# Substitutions in an antibody Fv modelled against KhpA

The starting design was an antibody Fv set against the RNA-binding protein KhpA from Actinomycetes. All structures and effects on binding described here were computed, not measured.

Target: MLAQAVEHLIKNIVDFPDDVSVRSHENARGELLRVRVNPEDIGRVIGRNGRTANAVRTVAQAISDHKIRVDIMDVRR

Starting design: VH: EVQLVQSGAEVKKPGSSVKVSCKASGGTFSNSAFSWVRQAPGQGLEWMGGIMLIYDDTNYAQKFQGRVTITADESTSTAYMELSSLRSEDTAVYYCARAELGSASGFALPPSWGQGTLVTVSS VL: NFMLTQPHSVSESPGKTVTISCTRSSGSILDDYIYWYQQRPGSAPTTVIYRNKNRPSGVPDRFSGSIDSSSNSASLTISGLKTEDEADYYCQSVDVYNDRFVFGGGTKLTVL

Here is the predicted structure of the unmutated complex.
Amino acid sequence: MLAQAVEHLIKNIVDFPDDVSVRSHENARGELLRVRVNPEDIGRVIGRNGRTANAVRTVAQAISDHKIRVDIMDVRR
Amino acid sequence: EVQLVQSGAEVKKPGSSVKVSCKASGGTFSNSAFSWVRQAPGQGLEWMGGIMLIYDDTNYAQKFQGRVTITADESTSTAYMELSSLRSEDTAVYYCARAELGSASGFALPPSWGQGTLVTVSS
Amino acid sequence: NFMLTQPHSVSESPGKTVTISCTRSSGSILDDYIYWYQQRPGSAPTTVIYRNKNRPSGVPDRFSGSIDSSSNSASLTISGLKTEDEADYYCQSVDVYNDRFVFGGGTKLTVL
């Protein structure tokens, strides 16, 4: 559910939505969402000084009832 | 460009503690992750732990759990590492590094390293 | 938990090309970025490659990084080898599932 919400959000930001994936992983420190995007979109998803990425992290935390971390990577193609 | 300046060398007795500072300039401090890495004489690099300032989150290597404390002070742009219950095998050069912990940041600076702080533990 | 394995030493003549490998023991090399550090004797490490293949400003383009998924490894390649390239080289990655940095054991490069 949370991963799908973040995936939807990211797909609306990027130029290559079909390359977006979000995978959820849990460990002792909470839930980790691993976001992968097209290399040409990584700058847009991160934003100037990381502002866009931090907004995504804030939204994910706001809709969650537990600790969330978001890790954003480009895909290797 | 990011620069990291560490506190000076220290000589310590076994059983005492050491606190090493790492002052950062340049970049955006609050978006940083800092790691502490040590190197014993003739040995490789050994990760001790780090702090991800975005999450206000610390993590320690299992080997150092319970002996190491990593903190940061945003007002002075300084990260700290304190290692307690020192033993002779803790003799090493201690480095801070500004690194990206699991982040795909095209806008973060490349990882940078402090100059190192020699800590000698002898009786 | 995974490990990064590097050869203990490599050597090559000036002007030639050397490749230093960094093999990931479990999970895919594609899962997490690889960083490469150069450490000259008596000095702090410096970053020569970040995020698999990017060079920081001031690092010569004769330094390159690559990933090979079939061997589950990363490589640092130094062409046009110079005597000042003699150093220890470390690869590093992040084990995000266990929240830790992983360093390779380091490779001593000798320029003969």
């Amino acid at each position: 559910m949370l991963a799908q919400a973040v995936e939807h959000l990211i797909k609306n930001i990027v130029d290559f939505p079909d390359d977006v994936s979000v995978r959820s992983h849990e460990n002792a420190r909470g839930e980790l969402l691993r976001v992968r995007v097209n290399p040409e979109d990584i700058g847009r998803v991160i934003g100037r000084n990381g502002r866009t990425a931090n907004a995504v992290r804030t939204v994910a935390q706001a809709i969650s009832d537990h600790k969330i971390r978001v890790d954003i990577m480009d895909v290797r193609r | 460009e990011v620069q990291l300046v560490q506190s000076g060398a220290e000589v310590k007795k076994p059983g005492s503690s050491v606190k090493v500072s790492c002052k950062a300039s340049g970049g955006t401090f609050s978006n940083s992750a800092f790691s502490w890495v040590r190197q014993a004489p003739g040995q490789g690099l050994e990760w001790m732990g780090g702090i991800m300032l975005i999450y206000d989150d610390t993590n320690y290597a299992q080997k150092f759990q319970g002996r190491v404390t990593i903190t940061a002070d945003e007002s002075t742009s300084t990260a700290y590492m304190e290692l307690s219950s020192l033993r002779s095998e803790d003799t090493a050069v201690y480095y801070c590094a500004r690194a990206e912990l699991g982040s795909a940041s095209g806008f973060a600076l490349p990882p940078s390293w402090g100059q190192g702080t020699l800590v000698t533990v002898s009786s | 938990n995974f490990m990064l394995t590097q050869p203990h030493s490599v050597s090559e003549s000036p002007g030639k090309t050397v490749t230093i490998s960094c093999t990931r023991s479990s999970g895919s090399i594609l899962d997490d970025y690889i960083y490469w550090y150069q450490q000259r004797p008596g000095s702090a490490p410096t970053t020569v490659i970040y995020r698999n293949k990017n060079r920081p400003s001031g690092v010569p383009d004769r330094f390159s990084g690559s990933i090979d998924s079939s061997s589950n490894s990363a490589s640092l390649t130094i062409s046009g080898l110079k005597t000042e390239d003699e150093a220890d080289y470390y690869c590093q990655s992040v084990d995000v599932y266990n929240d830790r940095f992983v360093f390779g054991g380091g490779t001593k490069l000798t320029v003969l």

Numbering is sequential along each chain. Binder residues carry H: or L: for heavy or light chain, and target residues have no prefix.

The heavy chain lay against the target's helices, with H:Asn31 hydrogen-bonded to Asn54 and H:Ile54 and H:Tyr55 resting on Arg57, while CDR-H3 met a strand at Asp71 and Ile72. L:Tyr33 covered Met73 further along that strand. Salt bridges joined H:Asp57 to Arg29, L:Asp32 to Arg34, and L:Asp99 to Arg29 and Arg69. This design served as the initial lead.

## 1. Threonine in place of H:Tyr55

With threonine at this CDR-H2 position, predicted binding deteriorated sharply. The tyrosine had lain against Arg57 and Arg69, hydrogen-bonding to Arg57 and the Val70 backbone. A short, branched side chain probably could not span that gap, although the mutant could not be placed reliably enough to check.

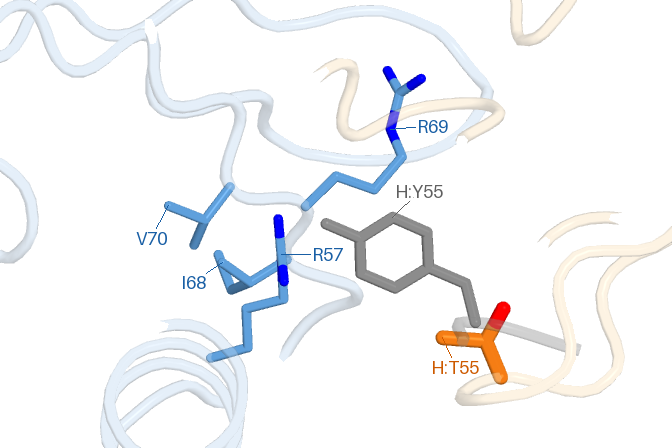
Threonine (orange) in place of H:Tyr55 (gray), with target residues Arg57, Ile68, Arg69 and Val70 in blue. These views use one predicted model apiece and draw its polar contacts as dashes; the text follows the consensus of the predictions, so the two can differ.

## 2. Valine in place of H:Ile54

The valine substitution left predicted affinity essentially unaltered. Isoleucine had rested on Arg57, whereas the smaller valine only grazed Asn54, so that packing seemed to contribute little. The current lead kept isoleucine.

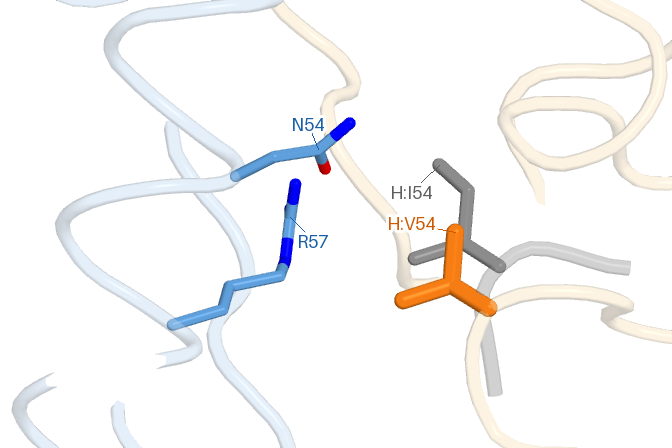
Valine in place of H:Ile54, with Asn54 and Arg57.

## 3. Glutamate in place of H:Tyr55

For modelled binding, glutamate here was neutral, and it was not adopted. A salt bridge to Arg57 replaced the tyrosine's packing and hydrogen bonds, plausibly compensating for them. Elsewhere, the L:Val96 backbone gained a hydrogen bond to Arg69, while the H:Thr58 backbone lost its bond to Arg29.

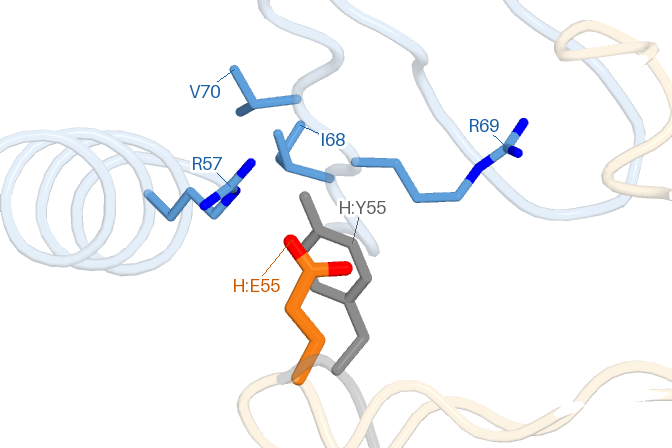
Glutamate in place of H:Tyr55, with Arg57, Ile68, Arg69 and Val70.

## 4. Arginine in place of H:Tyr55

When arginine took the same position, predicted binding held. It merely brushed Arg57, giving up the tyrosine's contacts, but the backbones of L:Val96 and L:Tyr97 gained hydrogen bonds to Arg69. Since either charge was tolerated and threonine was not, side-chain length may have mattered more than charge. Tyrosine stayed.

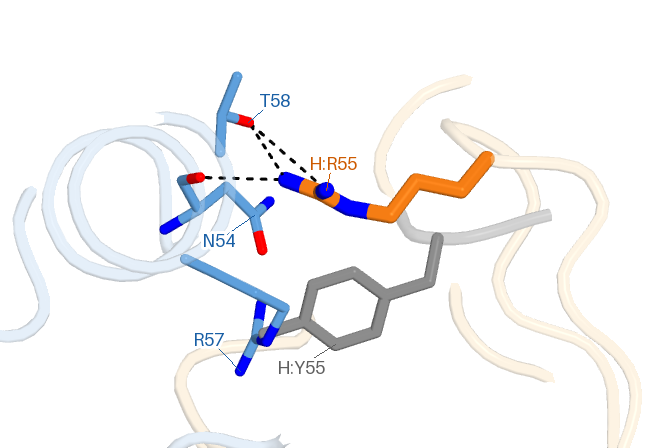
Arginine in place of H:Tyr55, with the target's Asn54, Arg57 and Thr58, and the old binder superposed on the new pose.

## 5. Valine in place of L:Leu30

This CDR-L1 mutant was predicted to bind on par with the current lead and was set aside. Leucine had leaned on Arg76 and valine leaned on Arg77, apparently an even trade along the target's C-terminal tail.

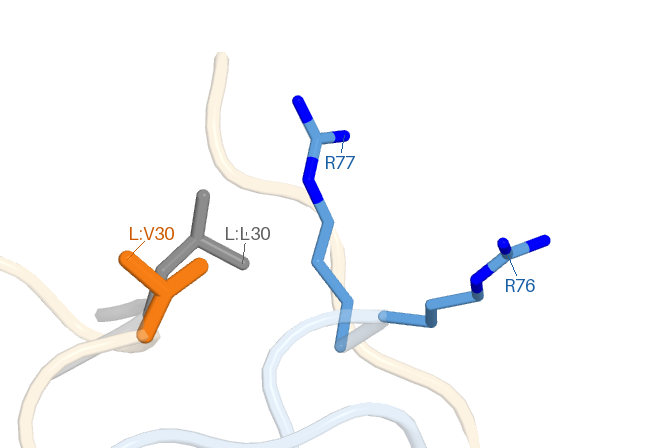
Valine in place of L:Leu30, with Arg76 and Arg77.

## 6. Glycine in place of H:Leu101

With glycine at this CDR-H3 position, predicted binding improved, and the mutant became the current lead. Leucine had made no consistent target contact and glycine scarcely reached Asn54, but the pose shifted. H:Ala104 gained a backbone-to-backbone hydrogen bond with Val70 and packed against Asp71, to which the H:Ser105 backbone also bonded. The hydrogen bonds from H:Tyr55 to Arg57 and H:Thr58 to Arg29 were lost. Glycine's small size or backbone freedom probably let the loop settle along the strand.

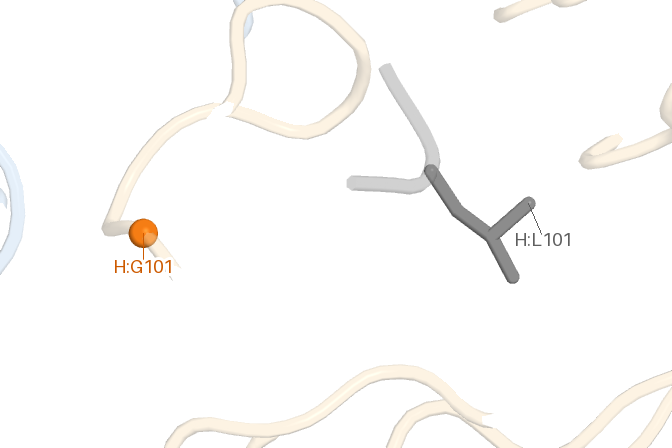
Glycine in place of H:Leu101, with the old binder superposed on the new pose.

## 7. Glycine in place of H:Tyr55

Removing this side chain decreased predicted affinity, so tyrosine was retained. It had still packed against Arg57 and Arg69 and bonded to the Val70 backbone, whereas glycine made no lasting contact. H:Ser103 also lost its bond to the Ile72 backbone, and new packing on Ile46, Asn49 and Asp74 evidently did not compensate. Again, the position seemed to need reach.

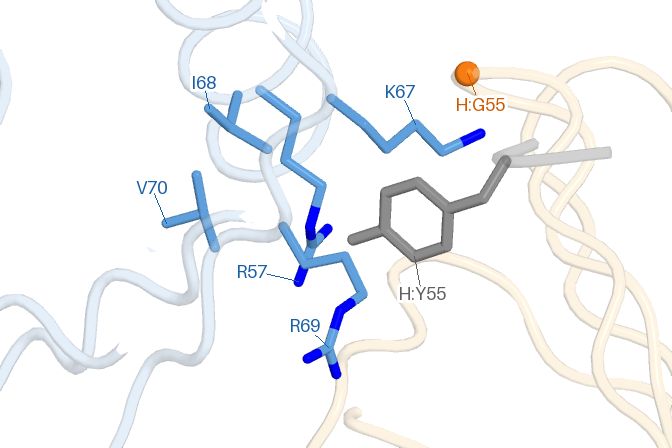
Glycine in place of H:Tyr55, with Arg57, Lys67, Ile68, Arg69 and Val70.

## 8. Tyrosine in place of L:Asn52

This CDR-L2 substitution was beneficial for computed binding and was carried forward. Asparagine had hardly reached Arg76, but tyrosine packed against both Met73 and Arg76. An aromatic ring suits methionine and the flat guanidinium of arginine, which likely explained the gain. The framework residue L:Ile67 now met Arg76 too, although the positive charge of L:Lys53 also ended up near that arginine.

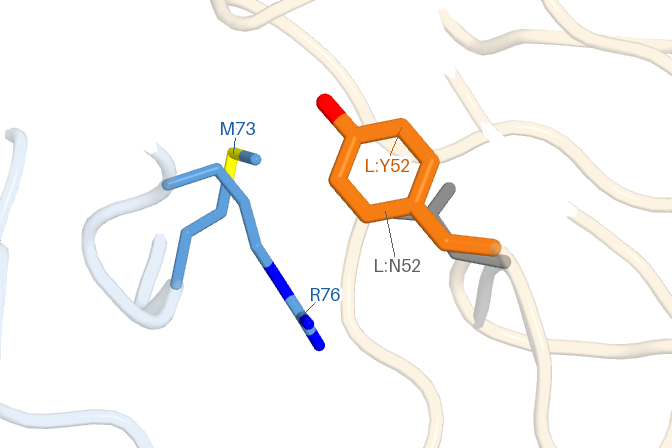
Tyrosine in place of L:Asn52, with Met73 and Arg76.

## 9. Proline in place of H:Ala104

With proline in CDR-H3, predicted binding held steady. Proline preserved the packing on Asp71 but lost the backbone bond with Val70, consistent with its lack of an amide hydrogen. A hydrogen bond gained between H:Asn59 and Arg29 may have offset this. Alanine remained in the current lead.

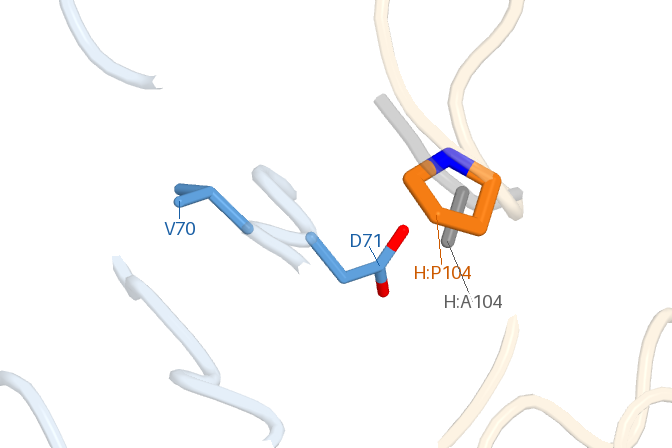
Proline in place of H:Ala104, with Val70 and Asp71.

## 10. Arginine in place of H:Asn31

This CDR-H1 mutant was predicted to bind far more weakly than the current lead and was dropped. Asparagine had hydrogen-bonded to Asn54 and the Asn49 backbone. Arginine did neither and brought its charge close to Arg51, so lost bonds and repulsion probably acted together. H:Ala108 also came off Asn49, and L:Tyr33 lost a hydrogen bond to Asp74.

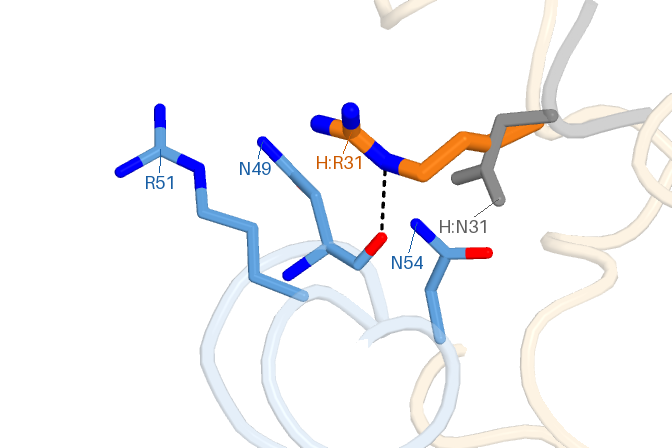
Arginine in place of H:Asn31, with Asn49, Arg51 and Asn54.

## 11. Isoleucine in place of L:Val96

For this CDR-L3 mutant, modelled binding persisted largely unchanged, and valine stayed. Both residues packed against Leu32, but isoleucine traded the Asp71 contact and the backbone bond to Arg69 for a backbone bond to Asn27. Neighbouring L:Tyr97 lost its own bond to Asn27 and gained one to His25, apparently balancing the exchange.

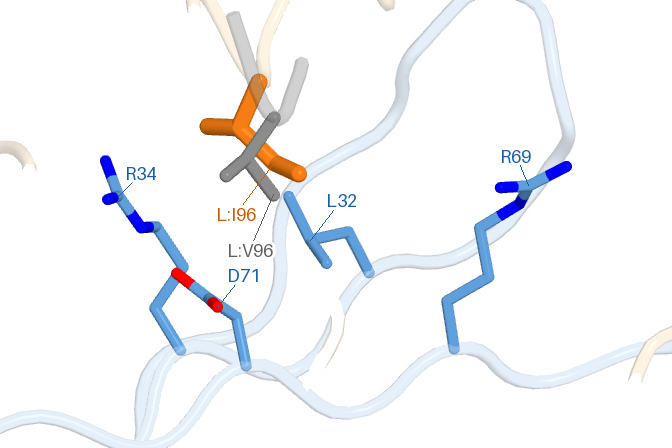
Isoleucine in place of L:Val96, with Leu32, Arg34, Arg69 and Asp71.

## 12. Tryptophan in place of H:Ile54

Tryptophan did not appreciably alter predicted affinity and was not kept. It lay on Arg57 as isoleucine had. Together with the valine result, this suggested a position fairly indifferent to the size of its hydrophobic side chain.

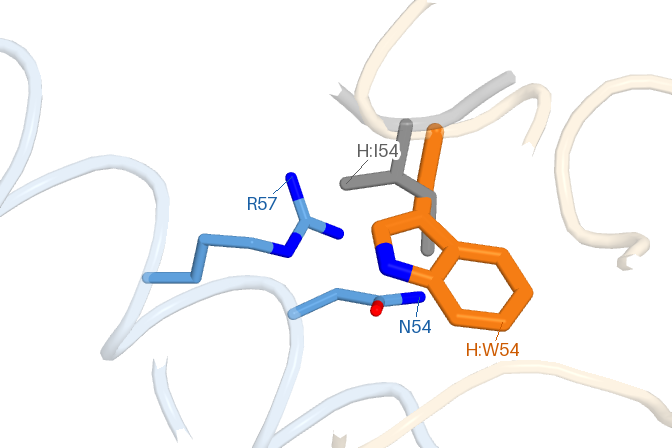
Tryptophan in place of H:Ile54, with Asn54 and Arg57.

## 13. Threonine in place of L:Lys53

As far as predicted binding went, threonine was beneficial, and this mutant became the current lead. Lysine had held a positive charge beside Arg76, whereas threonine hydrogen-bonded to it. With no other contacts changing, the likely cause was the replacement of a repulsive neighbour by a neutral polar partner.

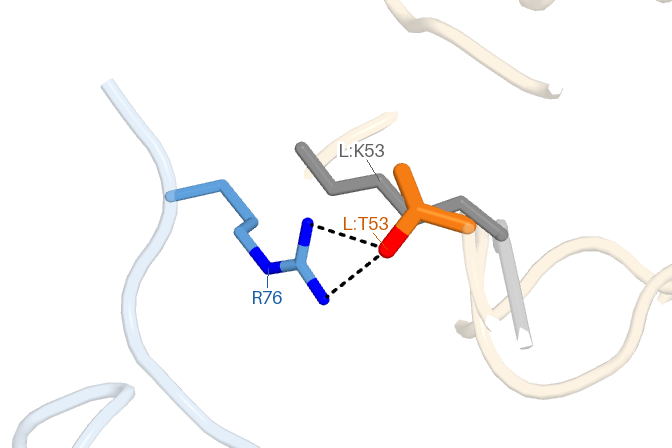
Threonine in place of L:Lys53, with Arg76.

## 14. Lysine in place of H:Ser105

With lysine at this CDR-H3 position, predicted binding worsened greatly, and serine was retained. Serine had held Asp71 through both backbone and hydroxyl. Lysine might seem a natural partner for aspartate, but it was perhaps too long for so close a fit. The mutant gave no trustworthy pose to confirm this.

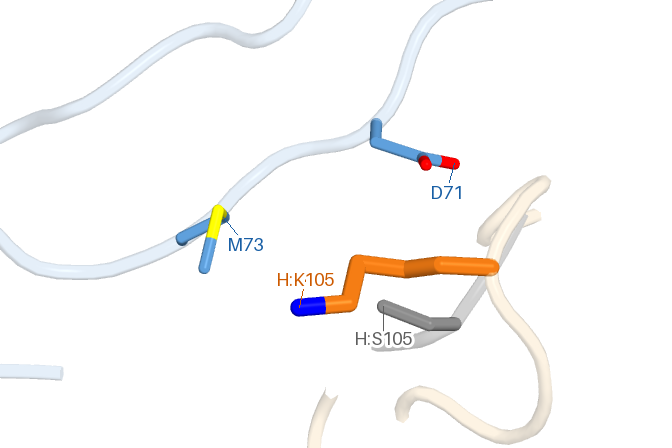
Lysine in place of H:Ser105, with Asp71 and Met73.

## 15. Alanine in place of H:Thr58

The alanine mutant's computed binding was level with that of the current lead, which stood. Both residues only skimmed Arg29, and a hydrogen bond gained from H:Asn59 to that arginine brought no evident benefit.

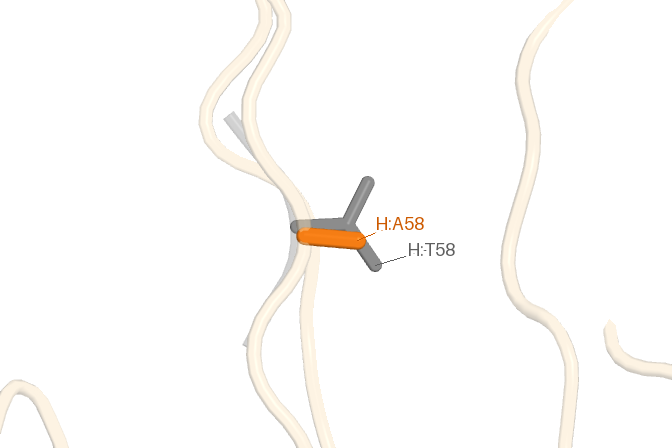
Alanine in place of H:Thr58.

## 16. Glycine in place of H:Thr58

With glycine here, predicted binding stayed about the same. A backbone hydrogen bond to Arg29 replaced threonine's glancing contact. The side chain appeared dispensable, but removing it offered no advantage, so threonine remained.

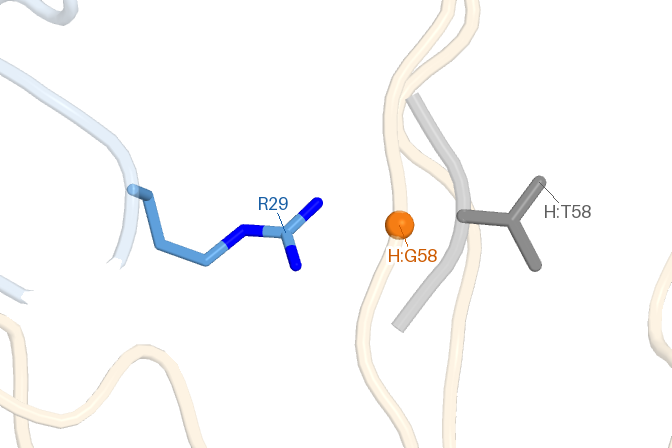
Glycine in place of H:Thr58, with Arg29.

## 17. Asparagine in place of H:Ser103

This substitution made little difference to predicted affinity and was not adopted. Asparagine kept serine's hydrogen bond to the Ile72 backbone and added packing there, but lost the bond to Asp71. Elsewhere, H:Tyr55 met Ile68 and H:Leu109 met Asn49, while H:Asn31 lost its bond to the Asn49 backbone. The gains and losses seemed to cancel.

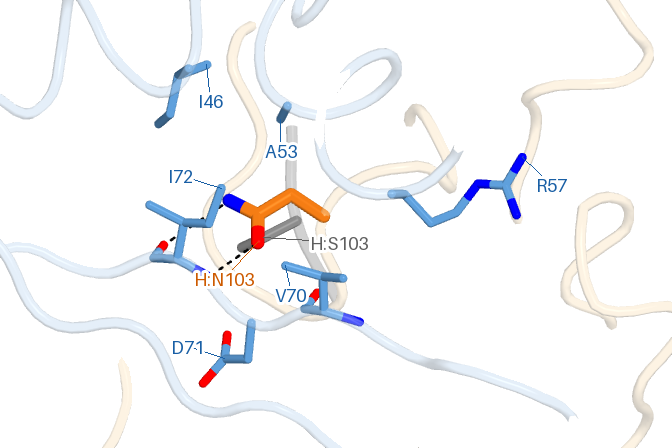
Asparagine in place of H:Ser103, with Ile46, Ala53, Arg57, Val70, Asp71 and Ile72.

## 18. Glutamine in place of L:Tyr52

Glutamine was detrimental to modelled binding, so tyrosine stayed. Where the ring had covered Met73 and Arg76, glutamine only grazed Met73. Arg76 also lost its hydrogen bond with L:Thr53 and its packing with L:Ile67, suggesting that the ring had positioned it for those neighbours.

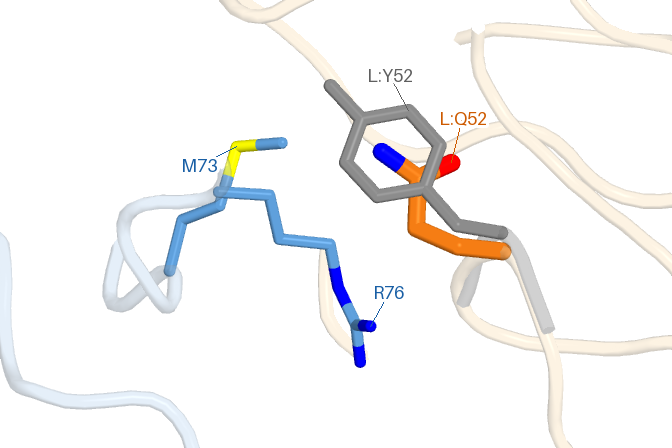
Glutamine in place of L:Tyr52, with Met73 and Arg76.

## The resulting design and what KhpA wants from a binder

The best design combined glycine in place of H:Leu101, tyrosine in place of L:Asn52 and threonine in place of L:Lys53. Its predicted binding was far better than that of the start, and its interface was modelled with confidence.

Final design: VH: EVQLVQSGAEVKKPGSSVKVSCKASGGTFSNSAFSWVRQAPGQGLEWMGGIMLIYDDTNYAQKFQGRVTITADESTSTAYMELSSLRSEDTAVYYCARAEGGSASGFALPPSWGQGTLVTVSS VL: NFMLTQPHSVSESPGKTVTISCTRSSGSILDDYIYWYQQRPGSAPTTVIYRYTNRPSGVPDRFSGSIDSSSNSASLTISGLKTEDEADYYCQSVDVYNDRFVFGGGTKLTVL

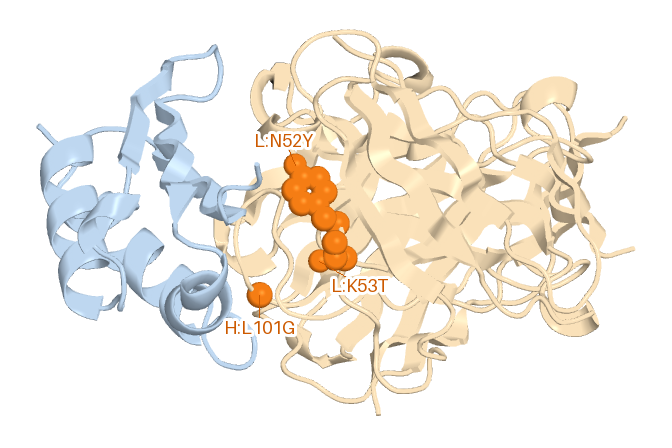
The whole final complex, with the target pale blue, the binder pale orange and side chains that differ from the start as orange spheres.

The predictions favoured a CDR-H3 lying closely along Val70 to Ile72, with H:Gly101 apparently allowing the fit and the small, polar H:Ser105 holding Asp71. At Met73 and Arg76, they favoured the aromatic L:Tyr52 beside a neutral hydrogen-bonding residue, L:Thr53. They also preferred the amide of H:Asn31 for Asn49 and Asn54, and a side chain at H:55 long enough to reach Arg57. H:Asp57, L:Asp32 and L:Asp99 paired with basic target residues and L:Tyr33 covered Met73, although none of these was varied.

H:Ile54, H:Thr58, H:Ser103, H:Ala104, L:Leu30 and L:Val96 tolerated the substitutions tried without predicted gain. The models argued against a short residue at H:55, a leucine at H:101, loss of the ring at L:52, a lysine at H:105, and positive charge beside the target's Arg51 or Arg76.